# Substitutions in a minibinder against an ankyrin repeat protein

The target was an ankyrin repeat domain-containing protein from Enterobacterales.

Target sequence: MDEFSLDTLKSYIEKNQTSLFYDYLIKHQLDTNINILSWCLLSIFSKSENENHQYYNLFCLVVGLFKDVNTPINGRLPLEIAYSINNIKFYIHLLLNGADPQKKNSKYKSTYEIIIKDENEKFLSYIMRYEQSLINEIQKRKSTH

Starting minibinder sequence: MKGFSPEDREIVEFAMENPSYVVKLVQREAPDLAPEIIRLLAMANDSGGEDDEANREFVRLYRLV

In silico complex, binder last:
């Protein structure tokens, strides 16, 4: 009866309605569809330039649905895209979820190489530090259960 | 979150701060429960943690994982 509509999905993203967004993906069995998830992630990135964090929770949900956060989207890695839009919060989140700064994109460049060439010390400083901090916190939370 | 034990409050707070981890964990460990747990987490995010009824059900299901 209900047909899938990209306009409906786009509306849930634009209005930042995370539960309606997820329910819509589940209803249409798209929560494991890499093409739809990639489209959603690109749409969220496009709204998140220059430290716009409005869509952070929706971003985290979509990242959670990816089997591999190192899945290229139109030849670019998600970590690389977060860097290119100048959003450190998204960039850190991807690192915490297994984004590999050494993974090569379709042009055989890693996000690490791009950041090094740009001499961007801010983004460089999070590559190792943040991964260790999350591991420690998760281990701490598991021990209280 | 009034009426929550310290442990239950920490579960909700951790999940809201680490939604990608929780999504991956529940899909791996309890695939039959995962859609409902993820929906409840999305509701918690939409309410900023203010929906005590949804949070309580989230904790109940999450503890089964």
């Amino acid at each position: 009866m209900d047909e899938f509509s990209l306009d409906t999905l786009k509306s849930y993203i634009e209005k930042n309605q995370t539960s309606l967004f997820y329910d819509y993906l589940i209803k249409h069995q798209l929560d494991t569809n890499i093409n739809i998830l990639s489209w959603c992630l690109l749409s969220i990135f496009s709204k998140s330039e220059n430290e716009n964090h409005q869509y952070y929770n929706l971003f985290c949900l979509v990242v959670g649905l990816f089997k591999d956060v190192n899945t290229p989207i139109n030849g670019r890695l998600p970590l690389e895209i977060a860097y290119s839009i100048n959003n450190i919060k998204f960039y850190i989140h991807l690192l915490l979820n297994g984004a590999d700064p050494q993974k090569k994109n379709s042009k055989y460049k890693s996000t690490y190489e791009i950041i090094i060439k740009d001499e961007n010390e801010k983004f460089l400083s999070y590559i190792m530090r943040y991964e260790q901090s999350l591991i420690n916190e998760i281990q701490k939370r598991k021990s209280t259960h | 979150m009034k009426g929550f034990s310290p442990e239950d409050r920490e579960i909700v707070e951790f999940a809201m701060e680490n939604p990608s981890y929780v999504v991956k964990l529940v899909q791996r460990e309890a695939p039959d429960l995962a859609p409902e747990i993820i929906r409840l987490l999305a509701m918690a995010n939409d309410s900023g943690g203010e929906d005590d009824e949804a949070n309580r059900e989230f904790v109940r299901l999450y503890r089964l994982v």

All structures and binding effects described here were computed, and none were measured.

## Trial 1: E10->F and I11->T

Making E10->F and I11->T together in the binder's first helix greatly reduced predicted binding. Neither original residue had a steady contact with the target, and the variant could not be placed confidently, so contacts did not explain the loss. The starting design remained the parent sequence.

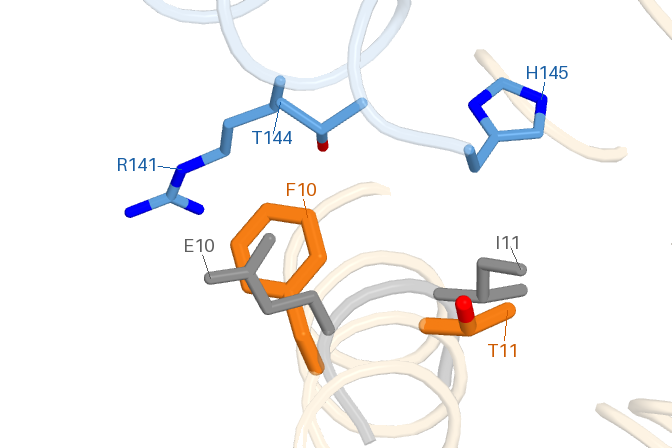
E10->F and I11->T are shown with target R141, T144 and H145, with old side chains in gray, new ones in orange and target residues in blue. The close-ups each come from a single predicted structure, whose polar contacts are dashed; the text counts only contacts that most of the models share.

## Trial 2: K24->F

With K24->F in helix 2, predicted affinity fell. The lysine had hydrogen bonded to the backbone of target V63 and rested against target G64. Phenylalanine's side chain cannot donate such a bond, which may be why no reliable binding arrangement emerged.

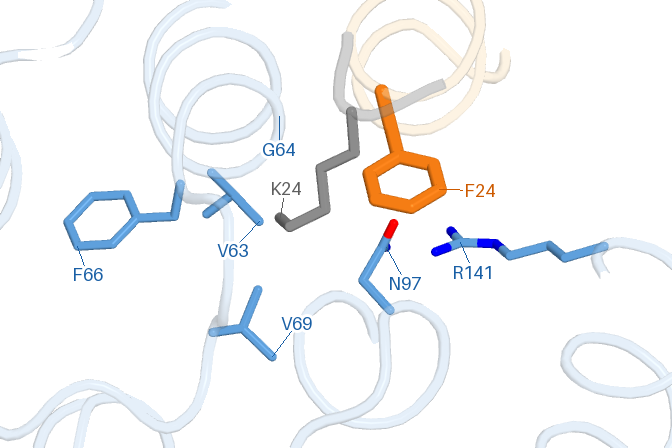
K24->F is shown with target V63, G64, F66, V69, N97 and R141.

## Trial 3: Y21->S and D46->E

The pairing of Y21->S in helix 2 with D46->E in helix 3 was disfavored by the calculation. Binder Y21 had only grazed target N97 and K142, whereas binder D46 had hydrogen bonded to the backbones and side chains of target T18 and S19. Glutamate keeps the charge but reaches one carbon farther, possibly spoiling that geometry. The variant's placement was uncertain, however, and either substitution could have been responsible.

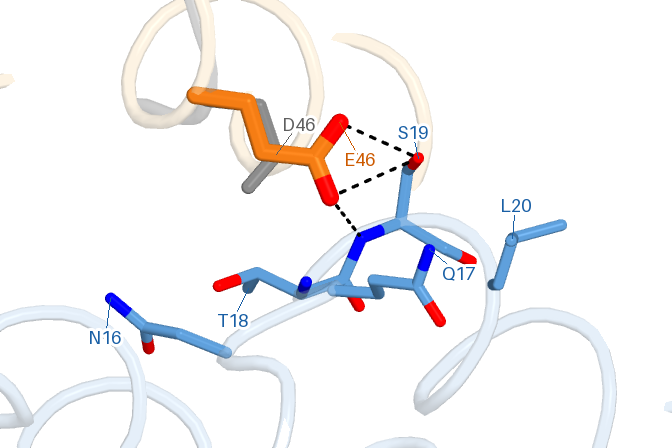
D46->E is shown with target residues N16 through L20.

## Trial 4: S20->Y

S20->Y in helix 2 was far inferior by the score. The small serine had formed hydrogen bonds with target H93 and the backbone of target C60 and G64. Tyrosine also carries a hydroxyl, but at the end of a ring that probably could not fit so close to the target's main chain. No convincing complex was predicted.

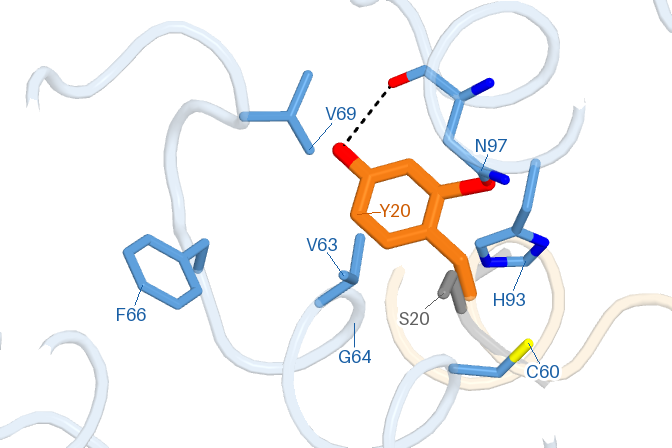
S20->Y appears among target residues including C60, G64, H93 and N97.

## Trial 5: D46->Y

Predicted affinity fell sharply with D46->Y, and the binder's position became uncertain. Aspartate's compact carboxylate is well suited to accepting hydrogen bonds from backbone amides and hydroxyls like those of target T18 and S19, at the start of a helix. A bulky, neutral tyrosine presumably could not reproduce that network.

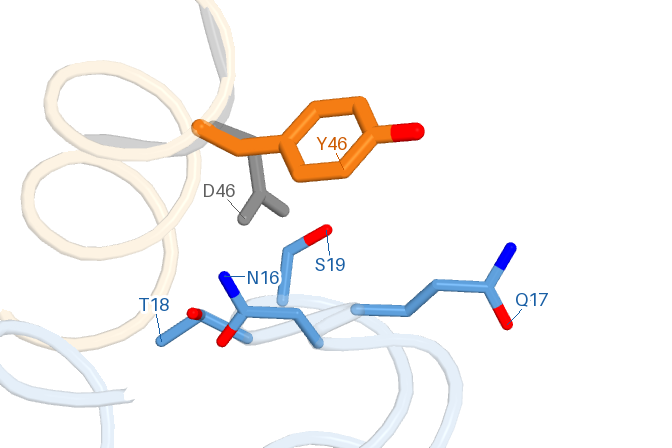
D46->Y is overlaid on the parent's pose, with target N16, Q17, T18 and S19.

## Trial 6: F14->Y and I38->Y

Combining F14->Y in helix 1 with I38->Y in helix 3 strongly reduced predicted binding. Binder F14 had lain against target R141, and binder I38 against target Y22. The new ring at position 38 may have crowded target Y22, but with simultaneous substitutions and no trustworthy model of the complex, the cause stayed open.

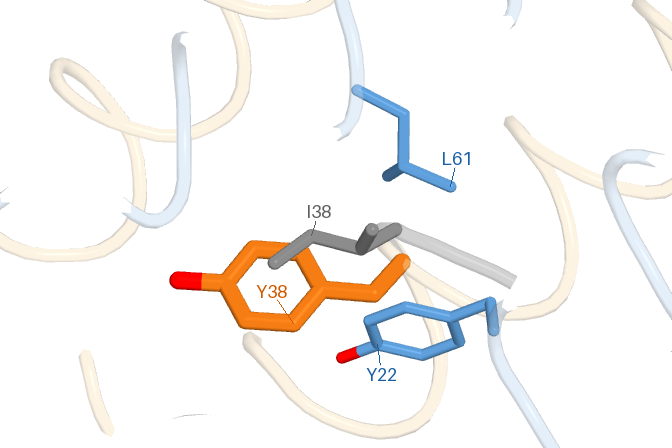
I38->Y is shown with target Y22 and L61.

## Trial 7: S20->L

The calculation disfavored S20->L, though less heavily than tyrosine at the same position. Leucine's side chain could not replace serine's hydrogen bonds to target C60, G64 and H93, and the variant lacked a well-defined binding mode. Both results suggested a tight, polar site.

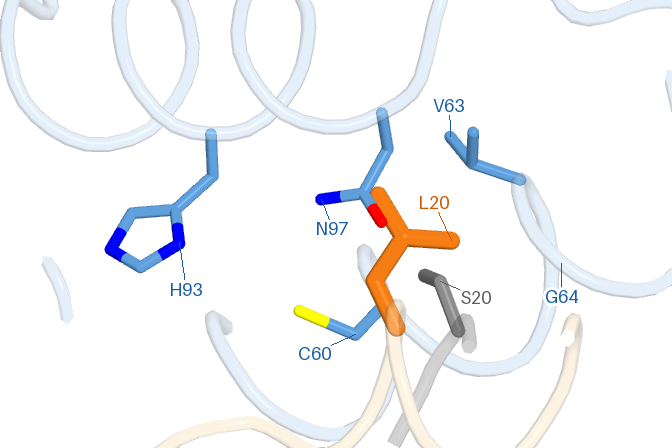
S20->L is shown with target C60, V63, G64, H93 and N97.

## Trial 8: A42->G and N45->D

A42->G and N45->D, both in helix 3, made predicted affinity fall steeply. Binder A42 had nestled against target T18 and S19, and binder N45 against target N57. Glycine removes a methyl group and tends to loosen helices, while aspartate adds a negative charge beside binder D46. Either might have hurt, and the variant could not be positioned reliably.

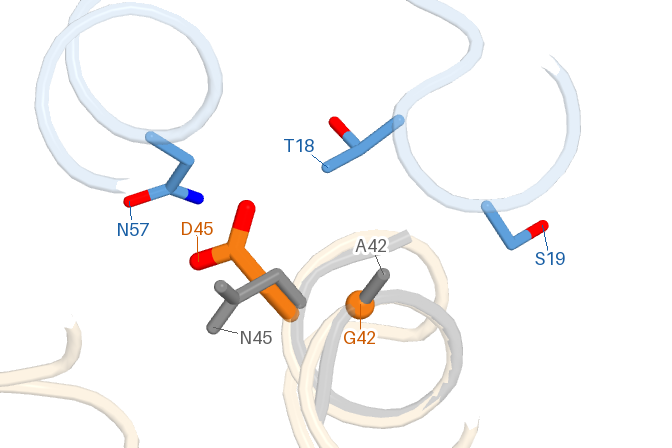
A42->G and N45->D are overlaid on the parent's pose, with target T18, S19 and N57.

## Trial 9: A34->L

A34->L in helix 3 was strongly disfavored by the calculation. The alanine had only brushed target Y22, yet enlarging it left no dependable prediction of the complex. Such a faint contact did not explain the loss, although the position may have had little room for a larger side chain.

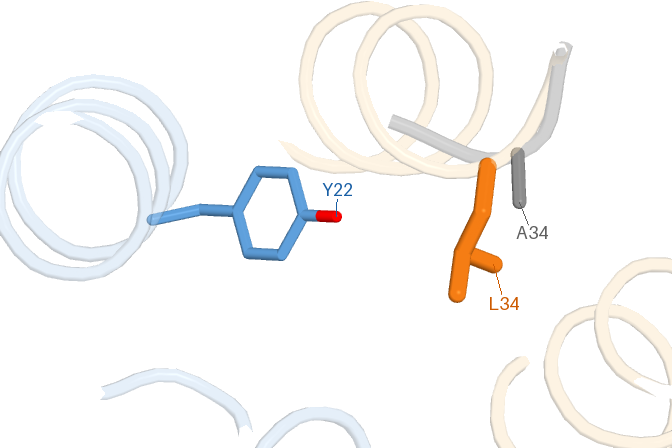
A34->L is overlaid on the parent's pose, with target Y22.

## Trial 10: R39->V

Predicted binding was much reduced by R39->V in helix 3. The arginine had stretched along target Y22 and D23, where its positive charge plausibly complemented the aspartate. Short, branched valine offers neither that reach nor that charge and is less suited to a helix. How this variant would sit on the target remained unclear.

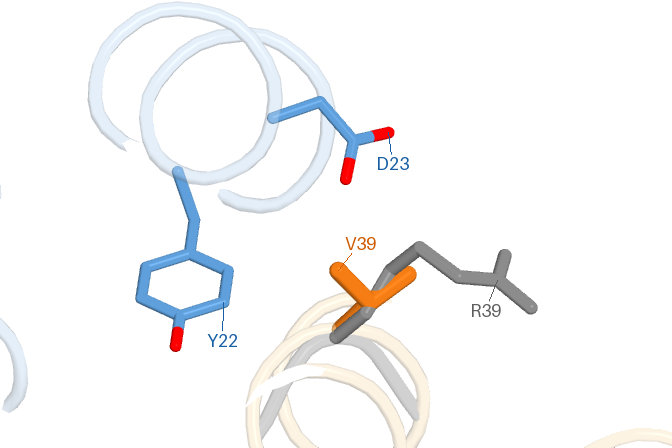
R39->V is overlaid on the parent's pose, with target Y22 and D23.

## Trial 11: K2->R and K24->R

With K2->R in a loop and K24->R in helix 2, predicted binding improved. Binder R24 kept the lysine's hydrogen bond to the backbone of target V63 and its contact with G64, then added hydrogen bonds to target N97 and the backbone of F66. Arginine's broad guanidinium group can donate in several directions, which suited this cluster of acceptors.

Binder position 2 had no steady target contact before or after. K24->R was therefore the likelier contributor, although it was not tested alone. Both substitutions entered the parent sequence.

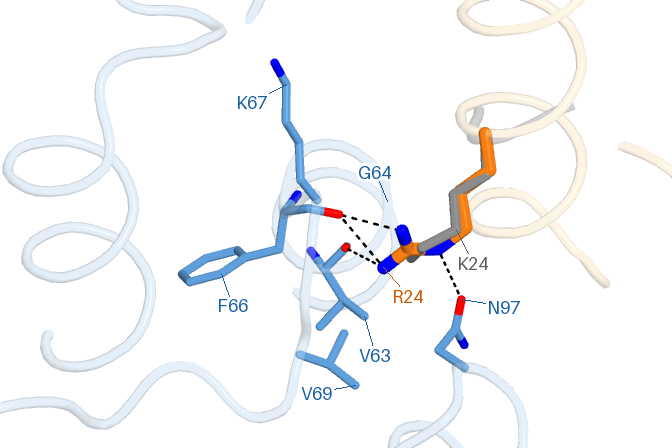
K24->R is shown with target V63, G64, F66, K67, V69 and N97.

## Trial 12: V23->L

V23->L in helix 2 was far inferior to the new parent sequence by the score. Valine had fitted against target G64 and L65, while the leucine variant had no clear placement. Both side chains are hydrophobic, so the result pointed to shape: a close approach to the target's glycine may have left no space for leucine's extra length.

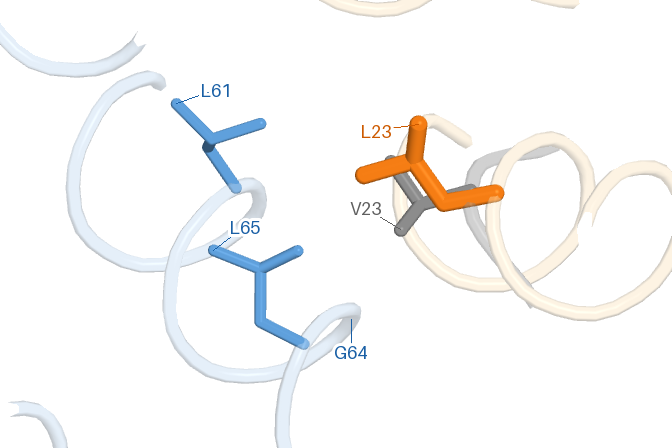
V23->L is overlaid on the parent's pose, with target L61, G64 and L65.

## Trial 13: F14->E

Predicted affinity rose with F14->E in helix 1. Phenylalanine had leaned on target R141, but glutamate made no lasting target contact, so direct contacts did not account for the gain. A negative charge near target R141 might have helped at a distance, or a polar residue might have better suited a partly exposed position. The substitution was carried forward.

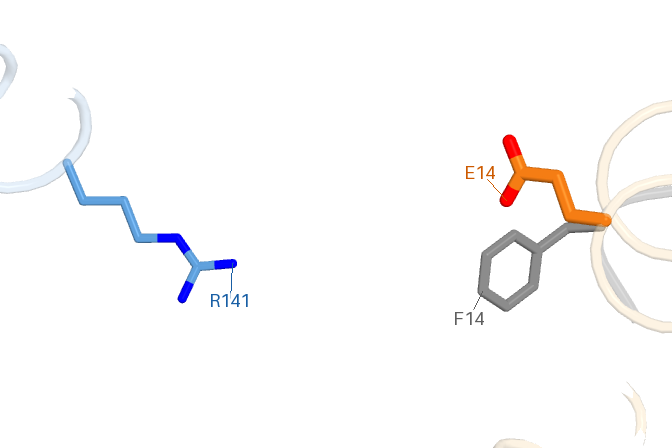
F14->E is shown with target R141.

## Trial 14: A34->K

A34->K in helix 3 greatly reduced predicted binding. In place of alanine's glancing contact with target Y22, lysine formed a salt bridge with target D31. Elsewhere, binder N18 gained a hydrogen bond to target N97, and binder S20 settled against target H93.

These apparently useful contacts did not explain the outcome. Since leucine had also fared badly here, alanine's small size or its preference for helices may have mattered more than an added interaction. The parent sequence kept A34.

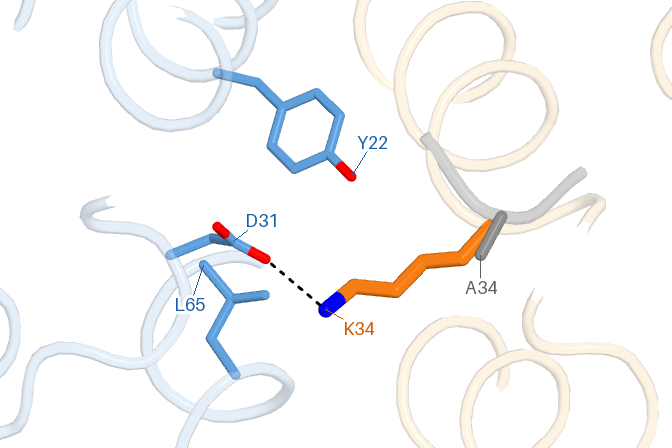
A34->K is shown with target Y22, D31 and L65.

## Trial 15: P19->I

P19->I in helix 2 was strongly favored by the calculation. Proline had touched only target C60, whereas isoleucine spread across target N57, C60 and L61. Its branched hydrocarbon side chain probably covered this partly hydrophobic helix face more fully. Binder N45 also gained hydrogen bonds to target T18 and N57, suggesting a better fit beyond the substituted position. I19 joined the parent sequence.

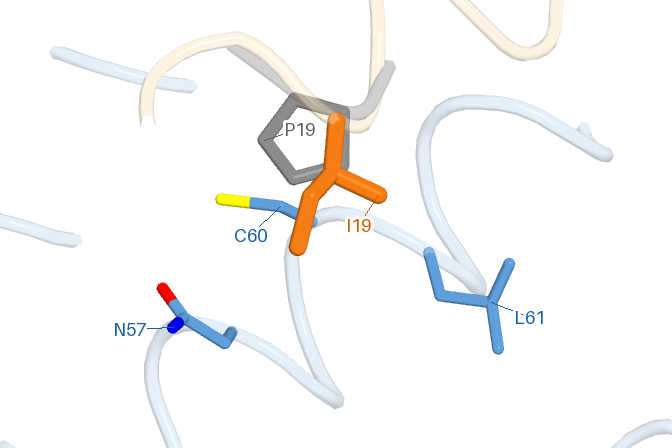
P19->I is shown with target N57, C60 and L61.

## Trial 16: S20->F and R39->F

When S20->F in helix 2 accompanied R39->F in helix 3, predicted affinity fell by a wide margin. In the parent sequence, S20 had hydrogen bonded to target H93 and the backbone of C60, while binder R39 had lain along target Y22 and D23. The variant yielded no credible bound arrangement. Earlier single substitutions had shown both positions to be sensitive, so either nonpolar ring, or both, could have caused the loss.

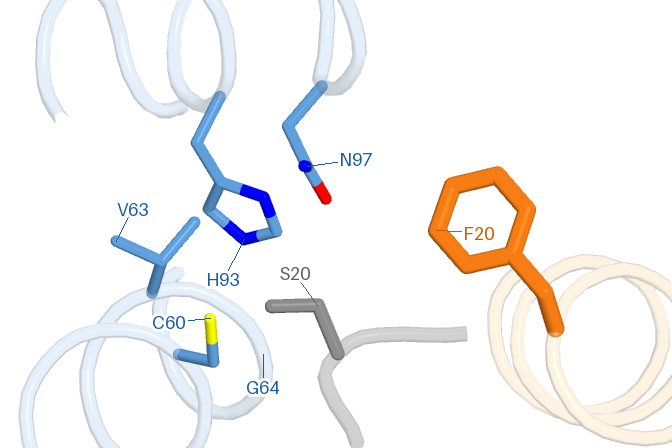
S20->F is overlaid on the parent's pose, with target C60, V63, G64, H93 and N97.

## Trial 17: R24->L and I38->V

R24->L in helix 2 with I38->V in helix 3 was inferior by the score. Leucine touched target G64 and K67 but gave up arginine's hydrogen bonds to target N97 and the backbone of V63 and F66. Valine preserved the contact with target Y22. The missing hydrogen bonds were the likelier cause, in keeping with K24->F, though a cost from the smaller valine could not be excluded. Neither substitution was kept.

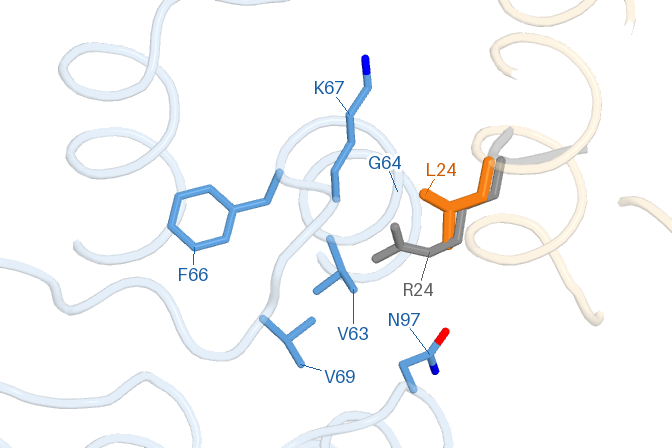
R24->L is shown with target V63, G64, F66, K67, V69 and N97.

## The final design: K2->R, F14->E, P19->I and K24->R

The best design overall came from trial 15 and carried K2->R, F14->E, P19->I and K24->R. Its predicted binding was greatly improved over the starting design, and its interface was modelled with confidence.

Final sequence: MRGFSPEDREIVEEAMENISYVVRLVQREAPDLAPEIIRLLAMANDSGGEDDEANREFVRLYRLV

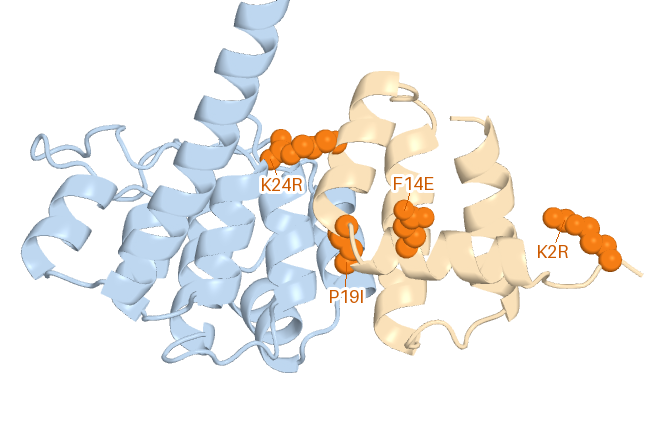
The final complex is shown with the target in pale blue, the binder in pale orange and the side chains that differ from the start as orange spheres.

## What this target wanted from a binder

Binder helices 2 and 3 carried the modelled interface. On helix 2, the predictions favored a hydrophobic isoleucine at 19 against target N57, C60 and L61, a small polar serine at 20 bonding to target C60 and H93, and a compact valine at 23 against target G64 and L65. At 24 they pointed to a long hydrogen bond donor, with arginine reaching target N97 and the backbone of V63 and F66.

On helix 3, the predictions favored keeping a small alanine at 34, a long, positive arginine at 39 beside target Y22 and D23, and a short carboxylate at 46 for target T18 and S19. Binder I38 supplied hydrophobic contact with target Y22, A42 a small surface against target T18 and S19, and N45 hydrogen bonds to target T18 and N57. These last three were changed only in paired substitutions, so their individual requirements were less certain. On helix 1, glutamate was preferred to phenylalanine at 14 despite having no steady contact.

The calculations argued against extra bulk at binder positions 20, 23, 34 and 46, and against nonpolar replacements at 24 and 39. What they favored was broader hydrophobic packing at 19, with the surrounding hydrogen bonding side chains left in place.